# Antibody variants against a DUF4242 domain protein

The target was a DUF4242 domain-containing protein from Actinomycetota, possibly a single domain of the full protein. Its site comprised two helical stretches and the neighbouring loops and strands, with hydrophobic residues bordered by charged ones.

Target sequence: MPIFMVEREFADELDLDNETVRLIEEYNLEREIKWLTSFLSADKKKTYCLYEADNVEVLRRHAADLGLPADTIIQVDEFVR

Starting antibody Fv: VH: QVQLQESGPGLVKPSETLSLTCTVSGFSKPVAAAHWVRQAPGKGLEWLGVILDDGIKEYNTPFTSRLTISVDTSKNQFSLKLSSVTAADTAVYYCARLYFLYLDHWGQGTLVTVSS VL: EIVLTQSPDFQSVTPKEKVTITCRASQSISSYFHWYQQKPDQSPKLLIKHASTLFSGIPSRFSGSGSGTDFTLTINSLEAEDAATYYCQQSKNLPWTFGQGTKLEIK

In silico complex, binder last:
Amino acid sequence: MPIFMVEREFADELDLDNETVRLIEEYNLEREIKWLTSFLSADKKKTYCLYEADNVEVLRRHAADLGLPADTIIQVDEFVR
Amino acid sequence: QVQLQESGPGLVKPSETLSLTCTVSGFSKPVAAAHWVRQAPGKGLEWLGVILDDGIKEYNTPFTSRLTISVDTSKNQFSLKLSSVTAADTAVYYCARLYFLYLDHWGQGTLVTVSS
Amino acid sequence: EIVLTQSPDFQSVTPKEKVTITCRASQSISSYFHWYQQKPDQSPKLLIKHASTLFSGIPSRFSGSGSGTDFTLTINSLEAEDAATYYCQQSKNLPWTFGQGTKLEIK
């Protein structure tokens, strides 16, 4: 399954509690989206999230269903560690 | 601050079309999804439908033949039209923003009265 | 469609008492479940998101618990300002549904 990086920019600093994170992961898996990892910018307003999913359209619908931005979506592959 | 504001005529005649606009402000990006909820006087909350920023929409079953929800992302506006109204459609109409699977911001609501 | 049934429909309570409101879902909804407070002539206000997480700015006397089909909202020391109608809501599946509401009044 392809891997995508989703870049999201938020209006305010992002502060997610553990329960919200757990439920989003559960929500994703039920829709065949595997949440691999997320990175948060130093100012806490931008995320860079990696997913396994069938295609870009699945990820755009996912962002809309959750009420989240999806500013950039690009297909990526593992390169080096 | 993110704010939602419903607007439209407060009085609508039976059999006519109710038309409402929800304007979103204080948000630097288009809202990804908006929900419409109504509340008849003295009654509970009734979910009407949702529209996504890509134009995909879902309506609650009783409203599928009468309800139209639309989005104008360039104006950051959502619209609702409910056709063939009766007194049973008298309610306060709310729009609300979806965020992480919950409705974090609600408009103040606008009362629409259906009366001759 | 997922039906949410609240209990009780109405409760008259004394200040400082503990209040418990329940909501039962007709099928499992995990924790895709939220509580709202609505005061007269106001829009609903989110209290508890995802069954148990207190929303920003909500007093700590409010708490939520449950998962699956049975959910509880607790007010541990009722204040006069807590007189309102409380609604549960599920976000597991469309159409989204609300409970019928629980009205709390002060004795």

All structures were predicted, and each effect was computed by comparing modelled interfaces, not measured. Binder residues carry the prefix H: (heavy chain) or L: (light chain), and unprefixed residues belong to the target. Numbering is sequential along each chain. Every variant was built on, and compared with, the best design so far, termed the parent.

## CDR-H3 and the surrounding loops

H:F100I/H:L101W altered two adjacent CDR-H3 residues. H:F100 had rested against L14, L16, T20, I24 and L68, and H:L101 against Y27 and L66. This variant was predicted to bind about as well as the parent and was not retained. The isoleucine kept a backbone hydrogen bond to L66 but lost L14, L16 and T20, while the tryptophan added L23, I24 and its own backbone bond to L66. H:D53 also approached the like-charged D71. Gains and losses may have cancelled.

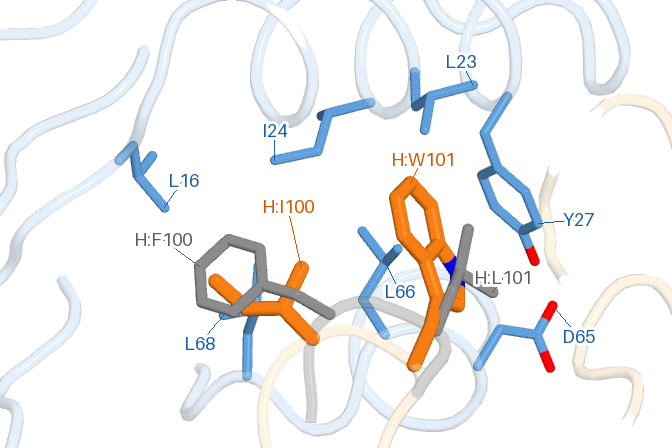
H:F100I/H:L101W with L16, L23, I24, Y27, L66 and L68, showing old side chains in gray, new ones in orange and target residues in blue. The close-ups each come from a single predicted structure, whose polar contacts are dashed; a bond that most other predictions lack is treated as absent in the text.

H:S28I replaced a CDR-H1 serine that only grazed A11. Relative to the parent, predicted binding was essentially unchanged, and the serine stayed. Isoleucine made the same marginal contact, so its extra hydrophobic surface probably went unused.

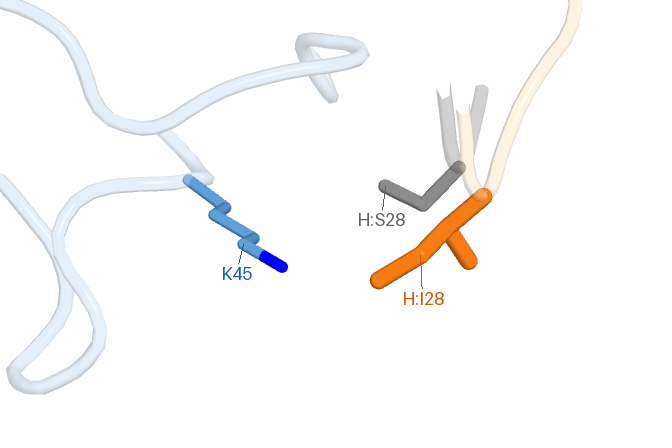
H:S28I and target K45, with the old binder superimposed on the new pose.

L:S31R lengthened a CDR-L1 residue lying against L23. With the parent as the baseline, the substitution left modelled affinity about level and was dropped. The arginine kept L23 and formed a salt bridge with E19, but lay near the positive R22, and L:S30 lost its hydrogen bond to E26. These costs plausibly offset the new ion pair.

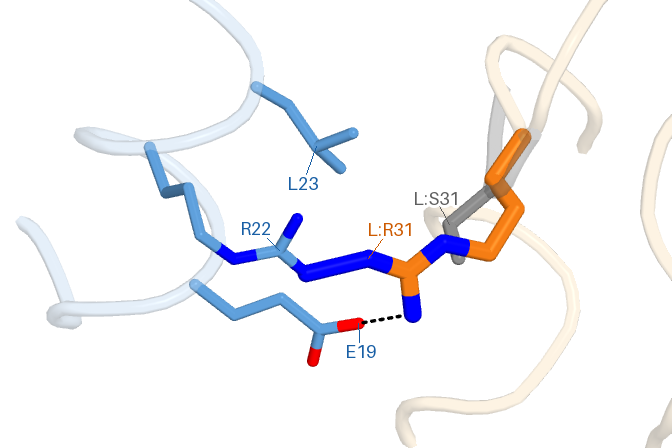
L:S31R with E19, R22 and L23.

H:L98F placed a ring where the CDR-H3 leucine had contacted D65, L66 and G67. Following this substitution, the antibody was expected to bind about as strongly as before, and leucine remained. Phenylalanine covered the same residues. Nearby, H:Y99 gained F10, and H:L101 gained L23 and a backbone bond to L66, but H:L101 and L:Y32 both lost their packing against Y27. The added bulk apparently just redistributed contacts.

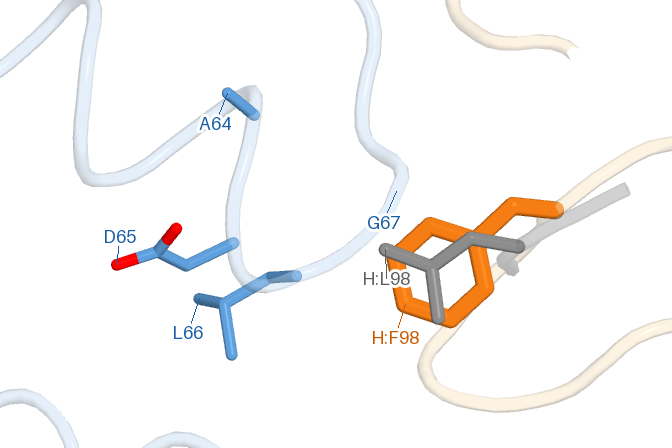
H:L98F with A64, D65, L66 and G67.

L:T53N changed a CDR-L2 threonine that had brushed D17 and E19. For this variant, the modelled interface bound much like the parent's, so it was not adopted. The asparagine hydrogen-bonded to D17, and H:L101 gained a backbone bond to L66. Such bonds may yield little when they replace bonds to water.

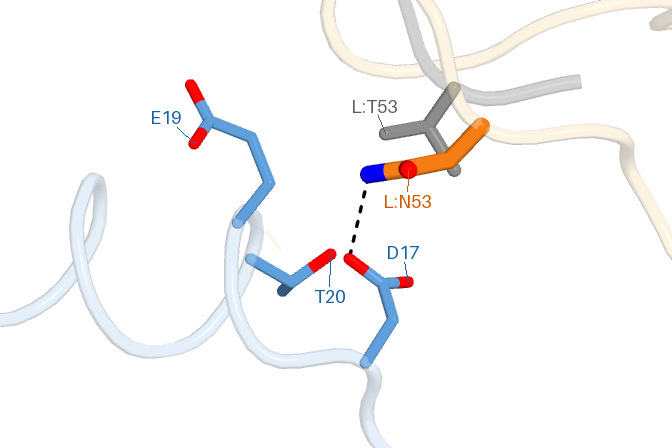
L:T53N with D17, E19 and T20.

H:F100Y/H:L101G added a hydroxyl to the ring lying among L14, L16, T20, I24 and L68, and removed the side chain touching Y27 and L66. Predicted binding deteriorated relative to the parent, and the pair was rejected. The tyrosine kept the ring's contacts and added F10, whereas the glycine made only a backbone bond to L66. A polar group in hydrophobic surroundings or the lost packing could have been responsible, but this variant did not separate them.

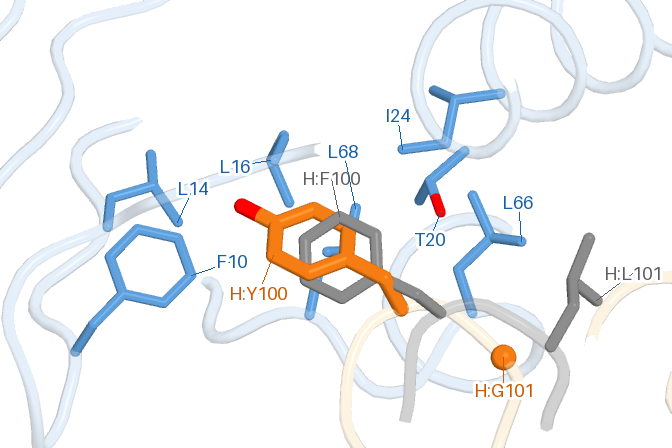
H:F100Y/H:L101G with F10, L14, L16, T20, I24, L66 and L68.

## CDR-L3, CDR-H2 and CDR-L2

L:L94Y replaced a CDR-L3 leucine that had no consistent contact with the target. The substitution raised computed affinity, and this variant became the parent. The tyrosine just reached R61 and D65, and H:L101 gained a backbone bond to L66. A longer side chain with a polar tip may suit this charged patch, although such light contact explained the gain only in part.

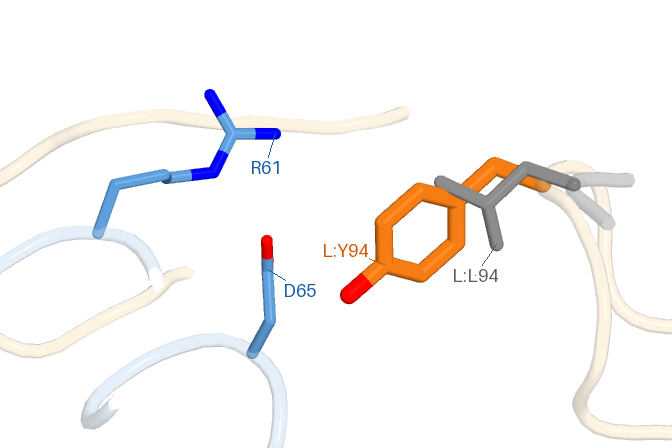
L:L94Y with R61 and D65.

H:D53M/L:H50L altered both chains. H:D53 in CDR-H2 had lacked a stable target partner, while L:H50 in CDR-L2 had contacted T20 and L23 and hydrogen-bonded to T20. Following these substitutions, the antibody was predicted to bind more weakly, and neither was kept. The methionine found no partner, and the leucine preserved the packing without the hydrogen bond. H:F100 also lost T20, and H:L101 its backbone bond to L66. Disruption around T20 was a plausible cause, though neither substitution was tested alone.

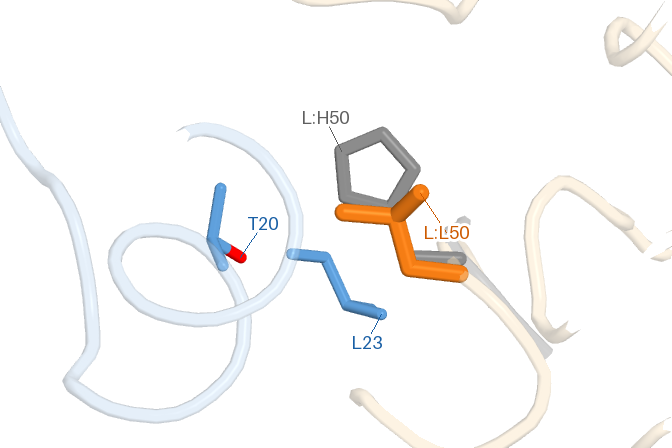
L:H50L with T20 and L23.

## CDR-H1, CDR-H3 and CDR-L1

H:K29R exchanged a CDR-H1 lysine that had formed a salt bridge with D71, leaned on E9 and hydrogen-bonded to the E9 backbone. This variant showed no appreciable difference in predicted binding, and the parent stood. Arginine reproduced the same interactions, suggesting that either long, positive side chain could serve.

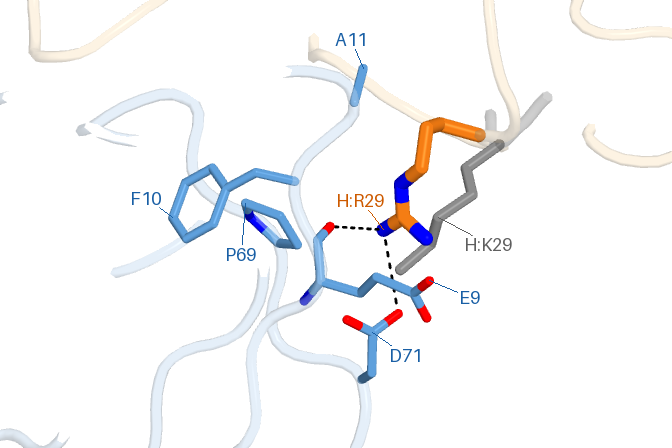
H:K29R with E9, F10, A11, P69 and D71.

H:K29R/H:L101G combined that exchange with removal of the leucine side chain lying against Y27 and L66. Relative to the parent, predicted binding improved, and both substitutions were carried forward. The arginine now formed salt bridges with E9 as well as D71, the glycine kept the backbone bond to L66, and L:T53 settled against D17. Glycine's flexibility may have allowed a better fit. Because arginine alone had been neutral and glycine had appeared in an unfavourable pair, the gain could be assigned only to the combination.

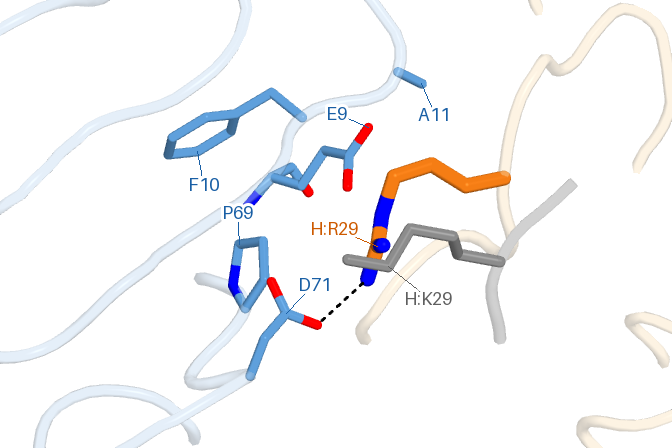
H:K29R in the H:K29R/H:L101G variant, with E9, F10, A11, P69 and D71.

L:Y32I removed a CDR-L1 ring that had lain along L23, E26 and Y27 and hydrogen-bonded to the backbone of L23 and Y27. Against the new parent, the substitution lowered modelled affinity and was discarded. Isoleucine made no lasting target contact, probably because it was too short to reach the helix and had no hydroxyl to offer.

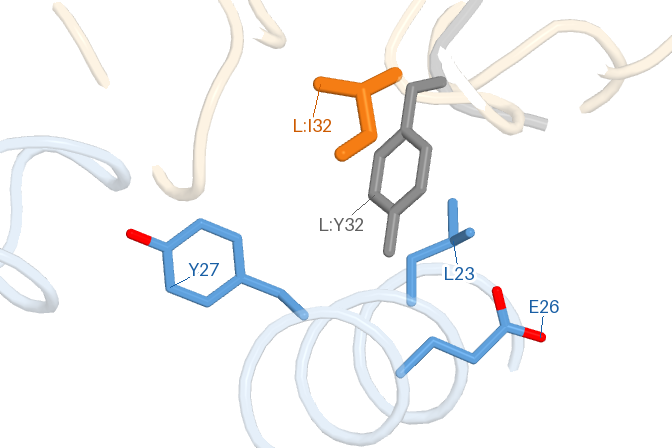
L:Y32I with L23, E26 and Y27.

## CDR-H2, CDR-H3 and the light-chain framework

H:L52S put a small polar residue in place of a CDR-H2 leucine touching A64. Following this substitution, the antibody was predicted to bind far more strongly, and the variant became the parent. The serine still contacted A64, and H:D54 gained a salt bridge with R60. Removing bulk may have let the loop sit better against this helix and brought the charges together.

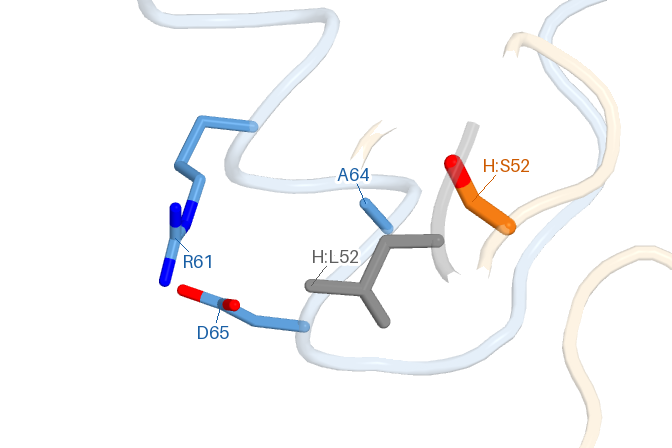
H:L52S with R61, A64 and D65.

H:F100Y, now on its own, modified the ring surrounded by F10, L14, L16, T20, I24 and L68. For this variant, the modelled interface bound worse, and phenylalanine was retained. Tyrosine kept every contact, including the backbone bond to L66, so the contacts did not explain the loss. The cost of burying a hydroxyl in a largely hydrophobic pocket would fit both tyrosine variants, as well as the tolerance of isoleucine in H:F100I/H:L101W.

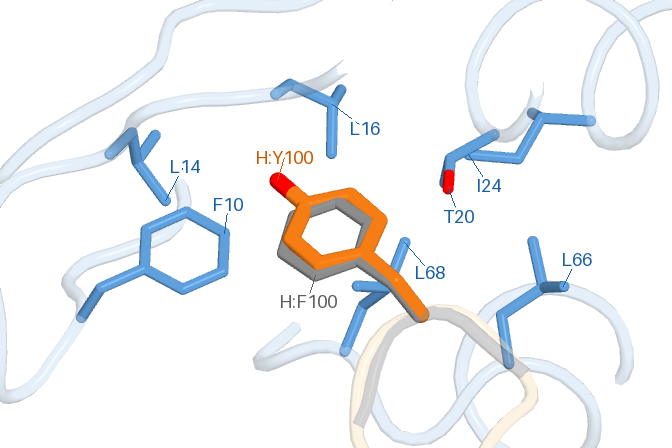
H:F100Y with F10, L14, L16, T20, I24, L66 and L68.

L:K49E reversed the charge of a framework lysine paired with D17. Computed binding deteriorated relative to the parent, which kept its lysine. The glutamate hydrogen-bonded to T20, but the salt bridge disappeared, as did the H:F100 contact and the L:H50 hydrogen bond with T20. L:Y32 shifted its packing from E26 to Y27, and L:K92 gained a backbone hydrogen bond to target R31. Placing an acid near the acidic D17 probably cost more than the new contacts returned.

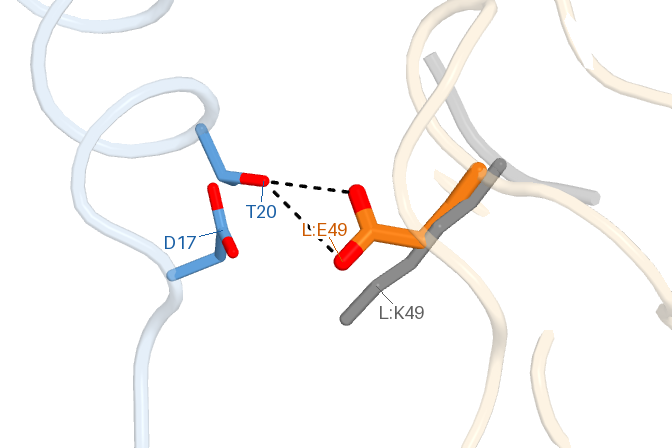
L:K49E with D17 and T20.

H:Y99F removed the hydroxyl from a CDR-H3 tyrosine resting on F10. The substitution held predicted affinity near baseline and was not adopted. Phenylalanine also met F10, suggesting that the ring was sufficient for this contact.

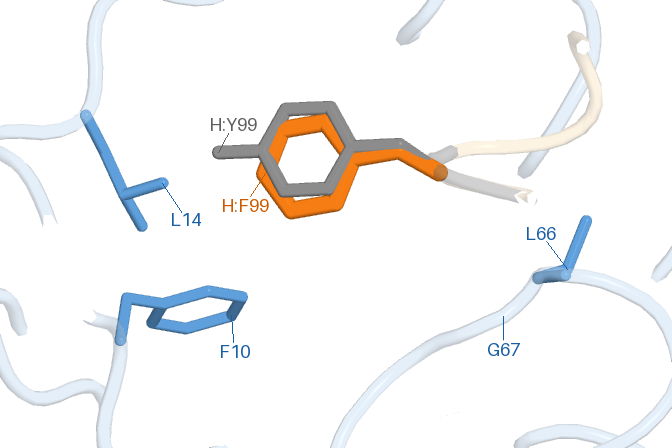
H:Y99F with F10, L14, L66 and G67.

H:D54E lengthened the CDR-H2 acid paired with R60. Afterwards, the antibody was expected to bind about as strongly as before, and aspartate stayed. The salt bridge persisted, presumably because the flexible arginine accommodated either length.

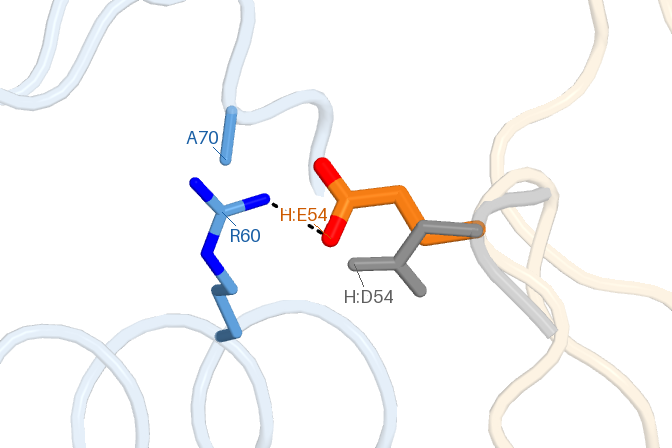
H:D54E with R60 and A70.

## The whole interface

The best design carried L:L94Y, H:K29R/H:L101G and H:L52S. It was predicted to bind far better than the starting antibody, and its interface was modelled with confidence.

Final sequence: VH: QVQLQESGPGLVKPSETLSLTCTVSGFSRPVAAAHWVRQAPGKGLEWLGVISDDGIKEYNTPFTSRLTISVDTSKNQFSLKLSSVTAADTAVYYCARLYFGYLDHWGQGTLVTVSS VL: EIVLTQSPDFQSVTPKEKVTITCRASQSISSYFHWYQQKPDQSPKLLIKHASTLFSGIPSRFSGSGSGTDFTLTINSLEAEDAATYYCQQSKNYPWTFGQGTKLEIK

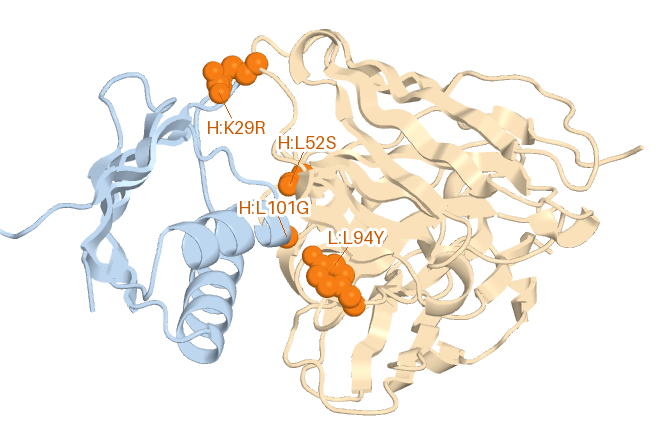
The final complex, with the target in pale blue, the binder in pale orange and the side chains that differ from the start as orange spheres.

At the hydrophobic centre, the predictions favoured a nonpolar side chain at H:F100, in the pocket formed by F10, L14, L16, T20, I24 and L68. Beside it, either aromatic residue tested served at H:Y99, and leucine or phenylalanine at H:L98. The backbones of H:F100 and H:G101 bonded to L66, with the glycine favoured in combination with H:R29. On the light chain, the models preferred the long, hydroxyl-bearing L:Y32 along the L23 helix and, less certainly, a hydrogen-bonding residue at L:H50 facing T20.

Around the rim, the predictions favoured a small residue at H:S52 against A64, which gave the largest computed gain, and a tyrosine at L:Y94, which hydrogen-bonded to D65 in the final model. Complementary charges completed the interface: H:R29 with E9 and D71, H:D54 (or glutamate) with R60, H:E58 with R61, L:K49 with D17, and L:K92 with E30. The models argued against a hydroxyl on H:F100, leucine's bulk at H:S52, a shorter aliphatic replacement for L:Y32 and an acid in place of L:K49.